# Designing an antibody Fv against a Clostridium cation transporter

The target is a cation transporter from Clostridium, possibly just one domain of it.

Target sequence: MKSVLRVGNICSVNDVNKVRNVVSQNEGVVACYINKENKIVEIIYDNYLLKLDDIIESIESLGYFIE

The site centres on an acidic helix and the loop that follows it. The binder is an antibody Fv with heavy (HC) and light (LC) chains.

Starting design: VH: QVQLVQSGAEVKKPGSSVKVSCKASGGSISDNRFSWVRQAPGQGLEWMGWIVLLVGNINYAQKFQGRVIITADESSNTAYMELNSLKSEDTAVYYCAKDEYLRGGGGQPYKYIPMHIWGQGTMVTVSS VL: DIVLTQTPLSLPVSLGDQASISCRSSQSLLNSYGRTRLHWYLQKPGQSPKLLIYKVSNRASGVPDRFSGSGSGTDFTLKISRVEAEDLGVYFCSQDYNHRPFTFGAGTKLELK

A model of the two together, with the target as the first chain:
């Protein structure tokens, strides 16, 4: 499963690292690609193990907002 | 268990300011959204704003923009709400509330729970 | 701002009754990712609000299964299958669509006949 999120308050490399790390901690995530300039987060994951909402909640728990 | 303990009741005059504190124990104030909500006597709930200290994000309700200042101090694990230029209409109980991000147990995904933990409330009375 | 309209504003019941509270949003709360952030709180007399249901239908920890939430888009419902004395108080729906801004309904007072 591939999902594309826009995370409006990713501003720094540190934000990129925090978001990548929390996404990758979800069991079932295969890959996470982040473009800091356009604030796009692309996630490849096993939809049988993990729902997109669970991944979004992990990002939100750090204070990032999904647009 | 996270607990939120707020500062005591205050009586203020119109035109003055109030600063309410909310001290957390059993968890950090910086990791998740920390909101302020008020309730005028006999009225409903009114959201004032939130802070996420870890990422430096603050959001205020439009009604309070320019009068409210929400801050937090990691070293004391305490959040603050300051409301300026008080009017009689600002008489209310002021609550702090914290979101939580909790693991579901048994390998379940984490769950983000909005405004899960509430303080006891602080009565602020504005009278001339 | 998103306006939440609760009906009824007062709901008199007998203990053991079924109760149903409606919350209608001024716009759809379904975002482009298929998420809906509509929540329910109970405030008992003299107490702080307590979360009952988050994201439409998820019960918070310790909330009895006689409470259920449902709905989509603009129309949402909280149901209590069998009202108990501890359930009396004011129920608020709330939303934080894409985390901004939070709004609350005006409240529904659940009270004995």
């Amino acid at each position: 499963m591939k999902s594309v999120l826009r995370v409006g308050n990713i501003c720094s490399v540190n934000d990129v690292n925090k978001v990548r790390n929390v996404v990758s901690q979800n069991e079932g995530v295969v890959a996470c690609y982040i473009n800091k300039e356009n604030k796009i987060v692309e996630i490849i994951y096993d939809n049988y193990l993990l729902k997109l909402d669970d991944i979004i909640e992990s990002i939100e728990s750090l204070g990032y907002f999904i647009e | 268990q996270v607990q939120l303990v707020q500062s005591g009741a205050e009586v203020k005059k119109p035109g003055s300011s109030v600063k309410v504190s909310c001290k957390a124990s059993g968890g950090s104030i910086s990791d998740n959204r920390f909101s302020w909500v008020r309730q005028a006597p006999g009225q409903g709930l009114e959201w004032m704003g939130w802070i996420v200290l870890l990422v430096g994000n603050i959001n205020y309700a439009q009604k309070f923009q320019g009068r409210v200042i929400i801050t937090a101090d990691e070293s004391s694990n305490t959040a603050y709400m300051e409301l300026n230029s008080l009017k009689s209409e600002d008489t209310a109980v002021y609550y702090c509330a914290k979101d939580e991000y909790l693991r579901g147990g048994g390998g379940q995904p984490y769950k983000y729970i909005p405004m899960h933990i509430w303080g006891q409330g602080t009565m602020v009375t504005v009278s001339s | 701002d998103i306006v939440l309209t609760q009906t009824p504003l007062s709901l008199p019941v007998s203990l053991g009754d079924q109760a149903s509270i409606s919350c209608r949003s001024s716009q759809s709360l379904l975002n482009s990712y298929g998420r809906t952030r509509l929540h329910w709180y109970l405030q008992k007399p003299g107490q702080s609000p307590k979360l009952l249901i988050y994201k439409v239908s998820n019960r918070a920890s310790g909330v009895p299964d006689r409470f259920s939430g449902s709905g989509s888009g603009t129309d949402f419902t909280l149901k209590i299958s069998r009202v108990e004395a501890e359930d009396l108080g004011v129920y608020f729906c709330s939303q934080d669509y894409n985390h901004r801004p939070f709004t609350f309904g005006a409240g529904t007072k659940l009270e004995l006949k």

Binder residues carry an HC or LC label, and unlabelled residues belong to the target. Numbering is sequential along each chain. All structures and binding effects here are computed, not measured. Each round edits the parent, the best design so far.

## Round 1: HC D31->S + HC K111->E

HC D31 grazes S61 and L62, while HC K111, in CDR-H3, forms a salt bridge with D54. When you put these edits into the binder, predicted affinity falls.

No reliable pose emerges. Glutamate may be repelled by D54, though the edits are not tested separately.

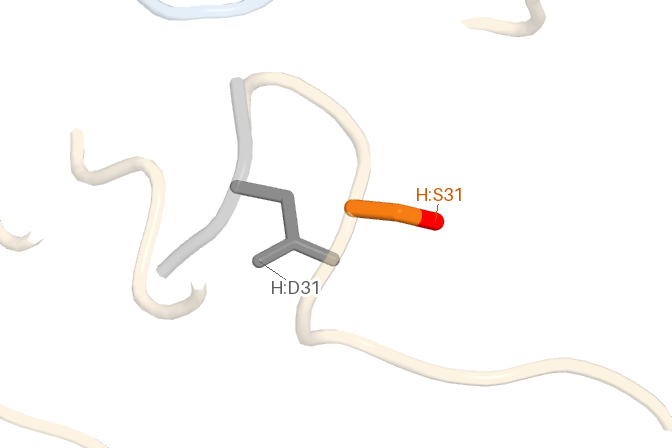
HC D31->S is shown with the old side chain gray and the new orange; target residues, blue in close-ups, are too distant to appear. Here and below, any dashes link polar atoms that lie close in one sampled model; the discussion ignores those that don't recur across predictions.

## Round 2: HC G56->D + HC Y112->L

HC G56, in CDR-H2, has no lasting target contact. HC Y112 rests against E57 and S61, and its backbone hydrogen-bonds to E57. Predicted affinity improves greatly over the parent, and both edits carry forward.

HC L112 keeps the backbone bond and lies against E60 and S61, while HC D56 makes no stable contact. HC R103 gains a hydrogen bond to N26, and the HC K111 salt bridge disappears. Leucine plausibly fits the helix better.

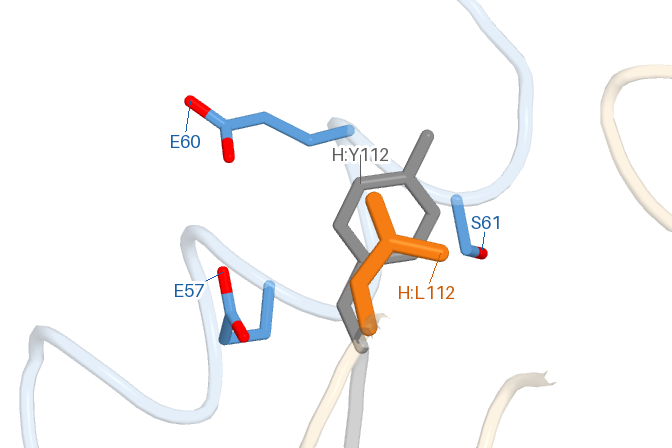
HC Y112->L is shown with target E57, E60 and S61.

## Round 3: HC Y110->T + HC L112->F

HC Y110 hydrogen-bonds to N26 and, through its backbone, D54, and also covers L50, E57 and S58. HC L112 contacts E57, E60 and S61. Judged against the parent, the pair confers greatly diminished predicted binding.

HC T110 only skims the surface, and HC F112 packs against E57 instead of E60. Threonine is probably too small to replace the ring.

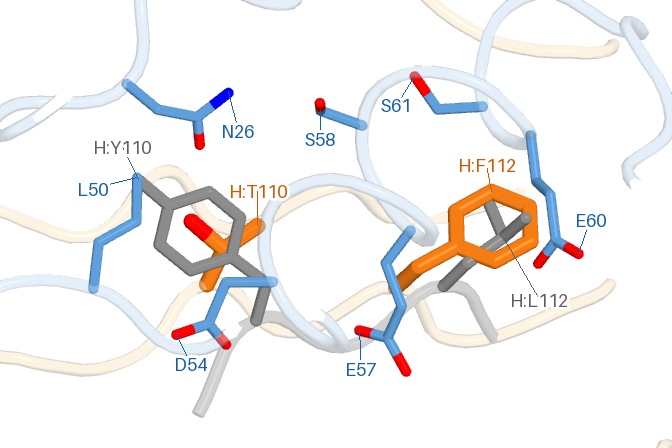
HC Y110->T + HC L112->F appear with target N26, L50, D54, E57, S58, E60 and S61.

## Round 4: HC R33->Y + LC Y33->S

HC R33, in CDR-H1, brushes S61 and G63. LC Y33, in CDR-L1, nestles among L5, I56, I66 and E67 and hydrogen-bonds to the R6 and E67 backbones. The sequence containing these edits is predicted to bind far more loosely.

HC Y33 meets G63, but LC S33 merely grazes I56 and I66. Losing the light-chain tyrosine's packing and hydrogen bonds is the likelier cause.

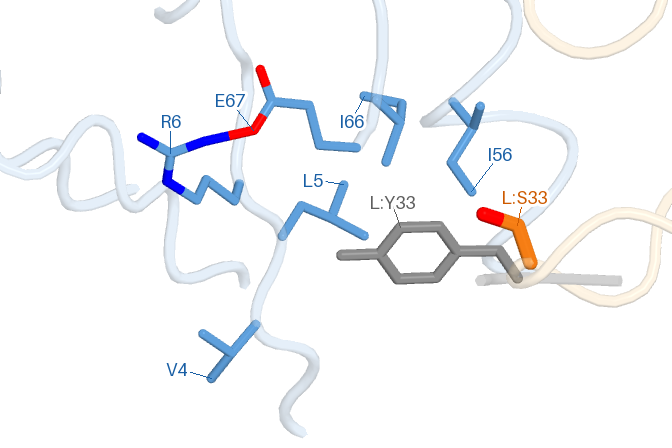
LC Y33->S is shown with target V4, L5, R6, I56, I66 and E67.

## Round 5: HC L112->A + LC N98->Y

HC L112 sits against E60 and S61, and LC N98, in CDR-L3, lightly touches F65 and I66. With the binder modified through these edits, computed affinity falls sharply.

The complex cannot be modelled confidently. Alanine may leave a gap, or tyrosine may crowd the target loop.

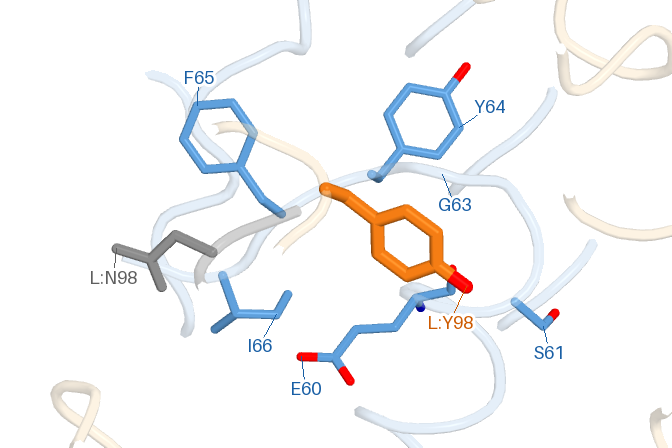
LC N98->Y, laid onto the parent's pose, appears with target E60, S61, G63, Y64, F65 and I66.

## Round 6: HC L54->F + HC L112->P

HC L54, in CDR-H2, skims K18 and L62, while HC L112 bonds to E57 through its backbone. This variant's predicted binding is far weaker than the parent's.

The pose is uncertain, but proline lacks an amide hydrogen and would presumably break the bond to E57.

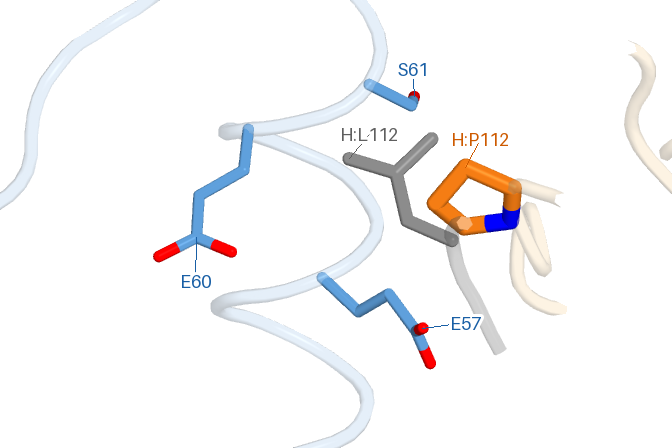
HC L112->P is shown with target E57, E60 and S61.

## Round 7: HC D31->L + HC Y101->T

HC D31 grazes S61 and L62, while HC Y101, in CDR-H3, lies across E57, S58 and S61. When you make these edits, predicted affinity drops steeply.

There is no dependable pose to inspect. Threonine may be too short to span the same stretch of helix.

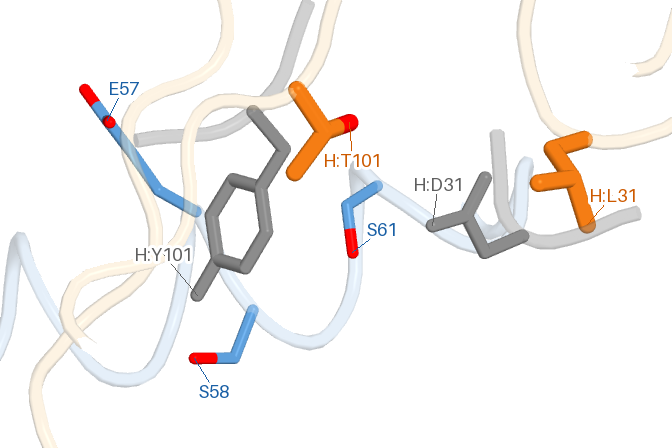
HC D31->L + HC Y101->T appear with target E57, S58 and S61.

## Round 8: HC Y110->F + HC L112->Y

HC Y110 links N26 to the acidic helix, and HC L112 rests on E60 and S61. Predicted affinity is greatly diminished versus the parent.

HC F110, lacking the hydroxyl, retains only packing with N26. The restored HC Y112 trades packing with E60 for E57. Either change could explain the loss.

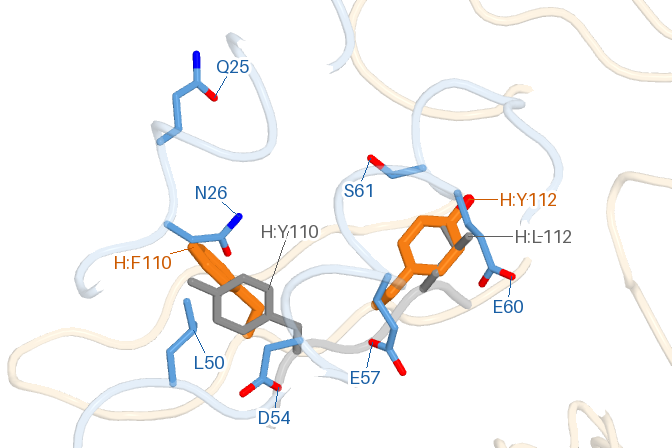
HC Y110->F + HC L112->Y appear with target Q25, N26, L50, D54, E57, E60 and S61.

## Round 9: HC P109->L + LC S32->N

HC P109 makes glancing contact with D54, as LC S32 does with E67. Judged against the parent, these edits confer diminished modelled binding.

HC L109 packs against D54 and LC N32 stays marginal, but HC R103 and HC Y110 lose their hydrogen bonds to N26. Proline's rigidity may help shape CDR-H3.

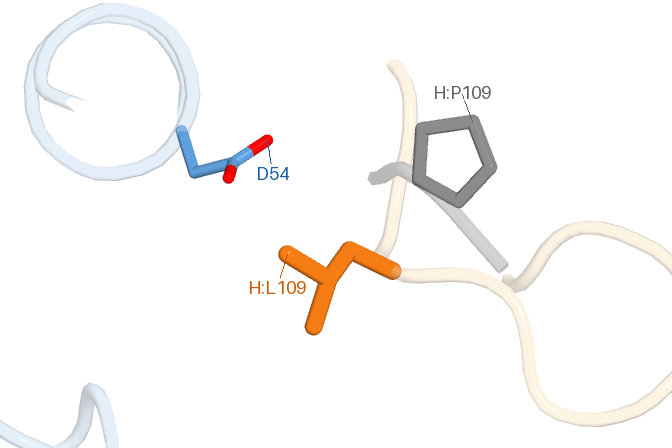
HC P109->L appears with target D54, the parent laid onto the variant's pose.

## Round 10: HC R33->L + HC Y101->R

HC R33 brushes S61 and G63, and HC Y101 covers E57, S58 and S61. The sequence containing this pair is expected to bind much more loosely.

HC L33 remains peripheral. HC R101 keeps only S61 and forms no salt bridge, while HC N32 loses its hydrogen bond to the S61 backbone. A flat ring seems more useful here than positive charge.

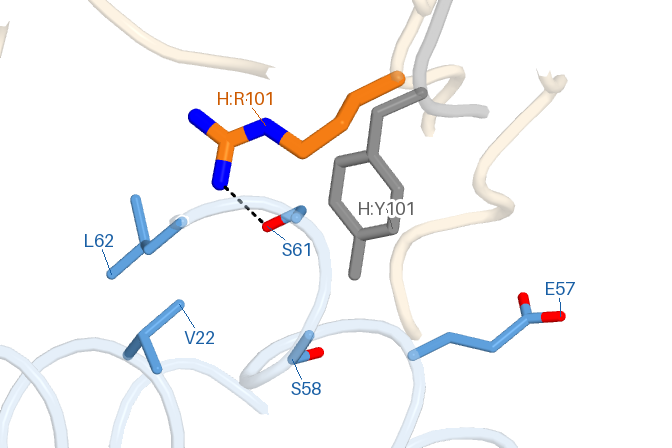
HC Y101->R is shown with target V22, E57, S58, S61 and L62.

## Round 11: LC N98->R + LC H99->Q

LC N98 skims F65 and I66, and LC H99 leans on F65. Through these edits, predicted affinity rises, and the variant becomes the parent.

LC Q99 reaches N9 as well as F65, while LC R98 only grazes F65 and E67. LC S32 gains a backbone hydrogen bond with E67, and LC F102 meets F65. The gain may reflect closer seating of the light chain.

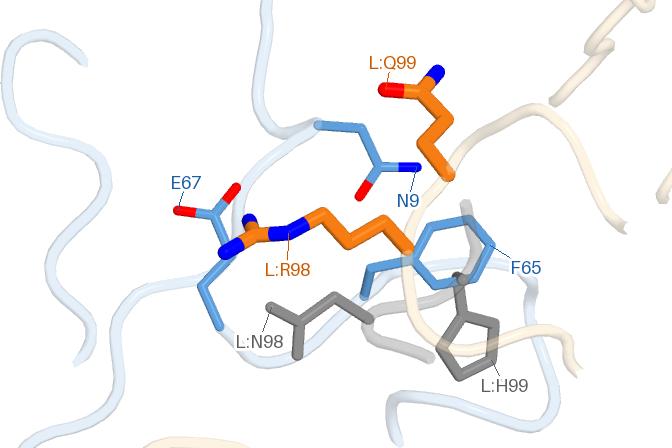
LC N98->R + LC H99->Q appear with target N9, F65 and E67, the earlier binder laid onto the variant's pose.

## Round 12: HC I58->L + HC Y101->L

HC I58, in CDR-H2, has no persistent target contact, whereas HC Y101 spans E57, S58 and S61. This variant's computed binding is weaker than the parent's.

HC L58 stays off the interface. HC L101 contacts only S61, and HC N32 again loses its bond. As with threonine and arginine, the missing ring is a likely cause.

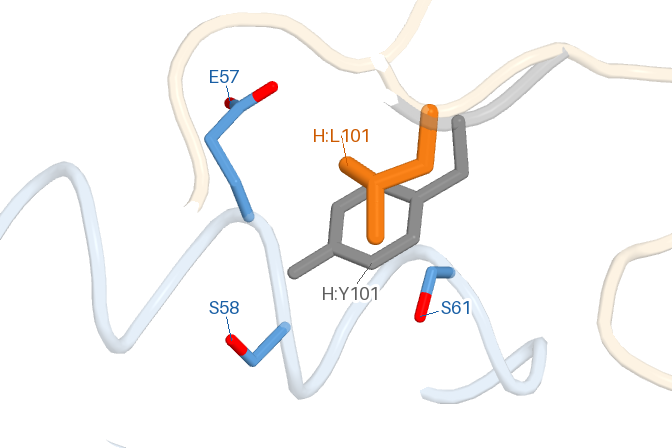
HC Y101->L is shown with target E57, S58 and S61.

## Round 13: HC L54->W + LC R37->E

HC L54 lightly touches K18 and L62, and LC R37, in CDR-L1, forms a salt bridge with E60. When you introduce both edits, predicted affinity falls sharply.

HC W54 packs against L62, but LC E37 puts negative charge beside E57 and E60. Repulsion probably outweighs any added packing.

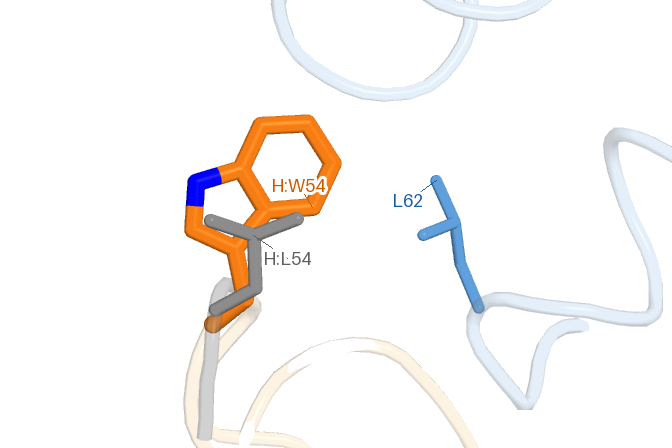
HC L54->W is shown with target L62.

## Round 14: HC R33->P + HC V55->T

In this parent, HC R33 rests on G63, and HC V55 on K18 and L62. Predicted affinity improves over the parent, so both edits are kept.

HC P33 still meets G63. HC T55 retains valine's packing, adds Y64 and hydrogen-bonds to N14 through its backbone. The HC L54 backbone bonds to K18, and HC N57 switches from G63 to D15, although HC Y110 releases N26. CDR-H2 seems to settle into a better polar network, to which either edit could contribute.

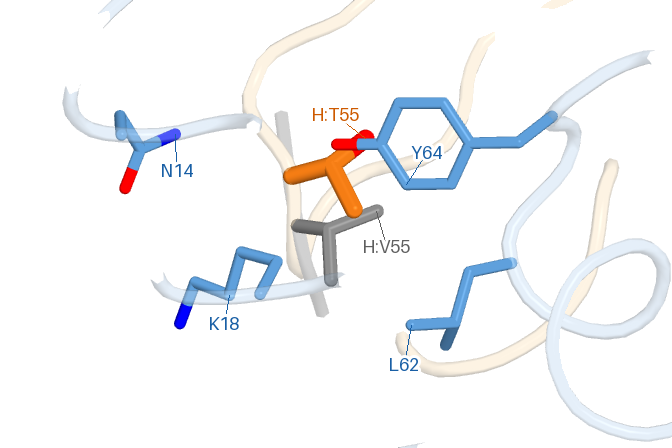
HC V55->T is shown with target N14, K18, L62 and Y64.

## Round 15: HC N57->I + HC H116->A

HC N57 hydrogen-bonds to D15, while HC H116, in CDR-H3, makes no lasting target contact. Judged against the parent, the pair confers diminished predicted binding.

HC I57 packs against N9, G63 and Y64 but cannot replace the bond to D15, and HC T55 loses its bond to N14. These polar losses probably matter, though HC A116, still off the interface, could act indirectly.

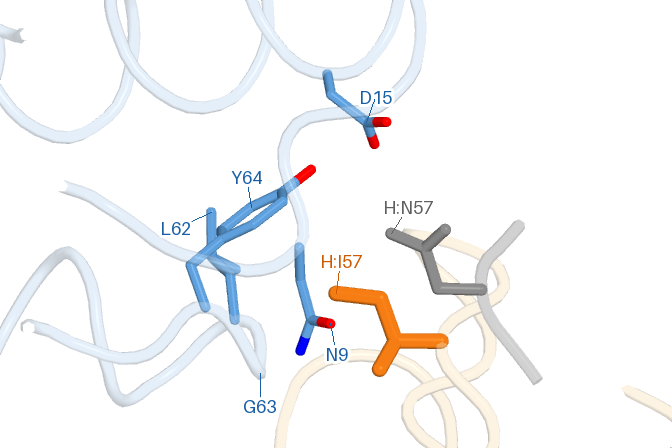
HC N57->I is shown with target N9, D15, L62, G63 and Y64.

## The final design

The best design comes from round 14 and is predicted to bind far better than the start. It carries HC R33->P + HC V55->T + HC G56->D + HC Y112->L + LC N98->R + LC H99->Q.

Final sequence: VH: QVQLVQSGAEVKKPGSSVKVSCKASGGSISDNPFSWVRQAPGQGLEWMGWIVLLTDNINYAQKFQGRVIITADESSNTAYMELNSLKSEDTAVYYCAKDEYLRGGGGQPYKLIPMHIWGQGTMVTVSS VL: DIVLTQTPLSLPVSLGDQASISCRSSQSLLNSYGRTRLHWYLQKPGQSPKLLIYKVSNRASGVPDRFSGSGSGTDFTLKISRVEAEDLGVYFCSQDYRQRPFTFGAGTKLELK

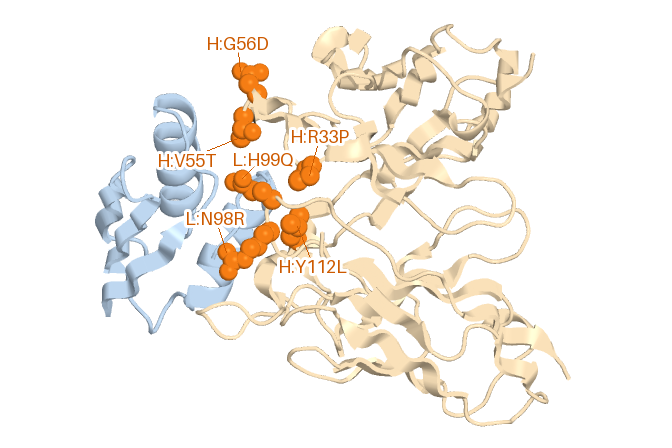
The final complex shows the target in pale blue and the binder in pale orange, with edited side chains as orange spheres.

## What this target wants

Because the edits come in pairs, preferences at single positions are inferences. Along the acidic helix, the predictions favor tyrosine at HC 101, leucine with its backbone bond at HC 112, and positive charges at LC 35, LC 37 and LC 55 facing the patch of D53, E57 and E60.

Around the adjoining loop, they favor tyrosine at LC 33, glutamine at LC 99 against F65, and arginine at LC 98, which pairs with E67 in the final model. Compact polar residues at HC 55 and HC 57 suit the edge near N14 and D15.

The predictions argue against acidic side chains facing the helix, shrinking the contact tyrosines, and alanine, proline or aromatics at HC 112. They also favor keeping HC P109 and HC Y110, although the latter is not among the final model's main contacts.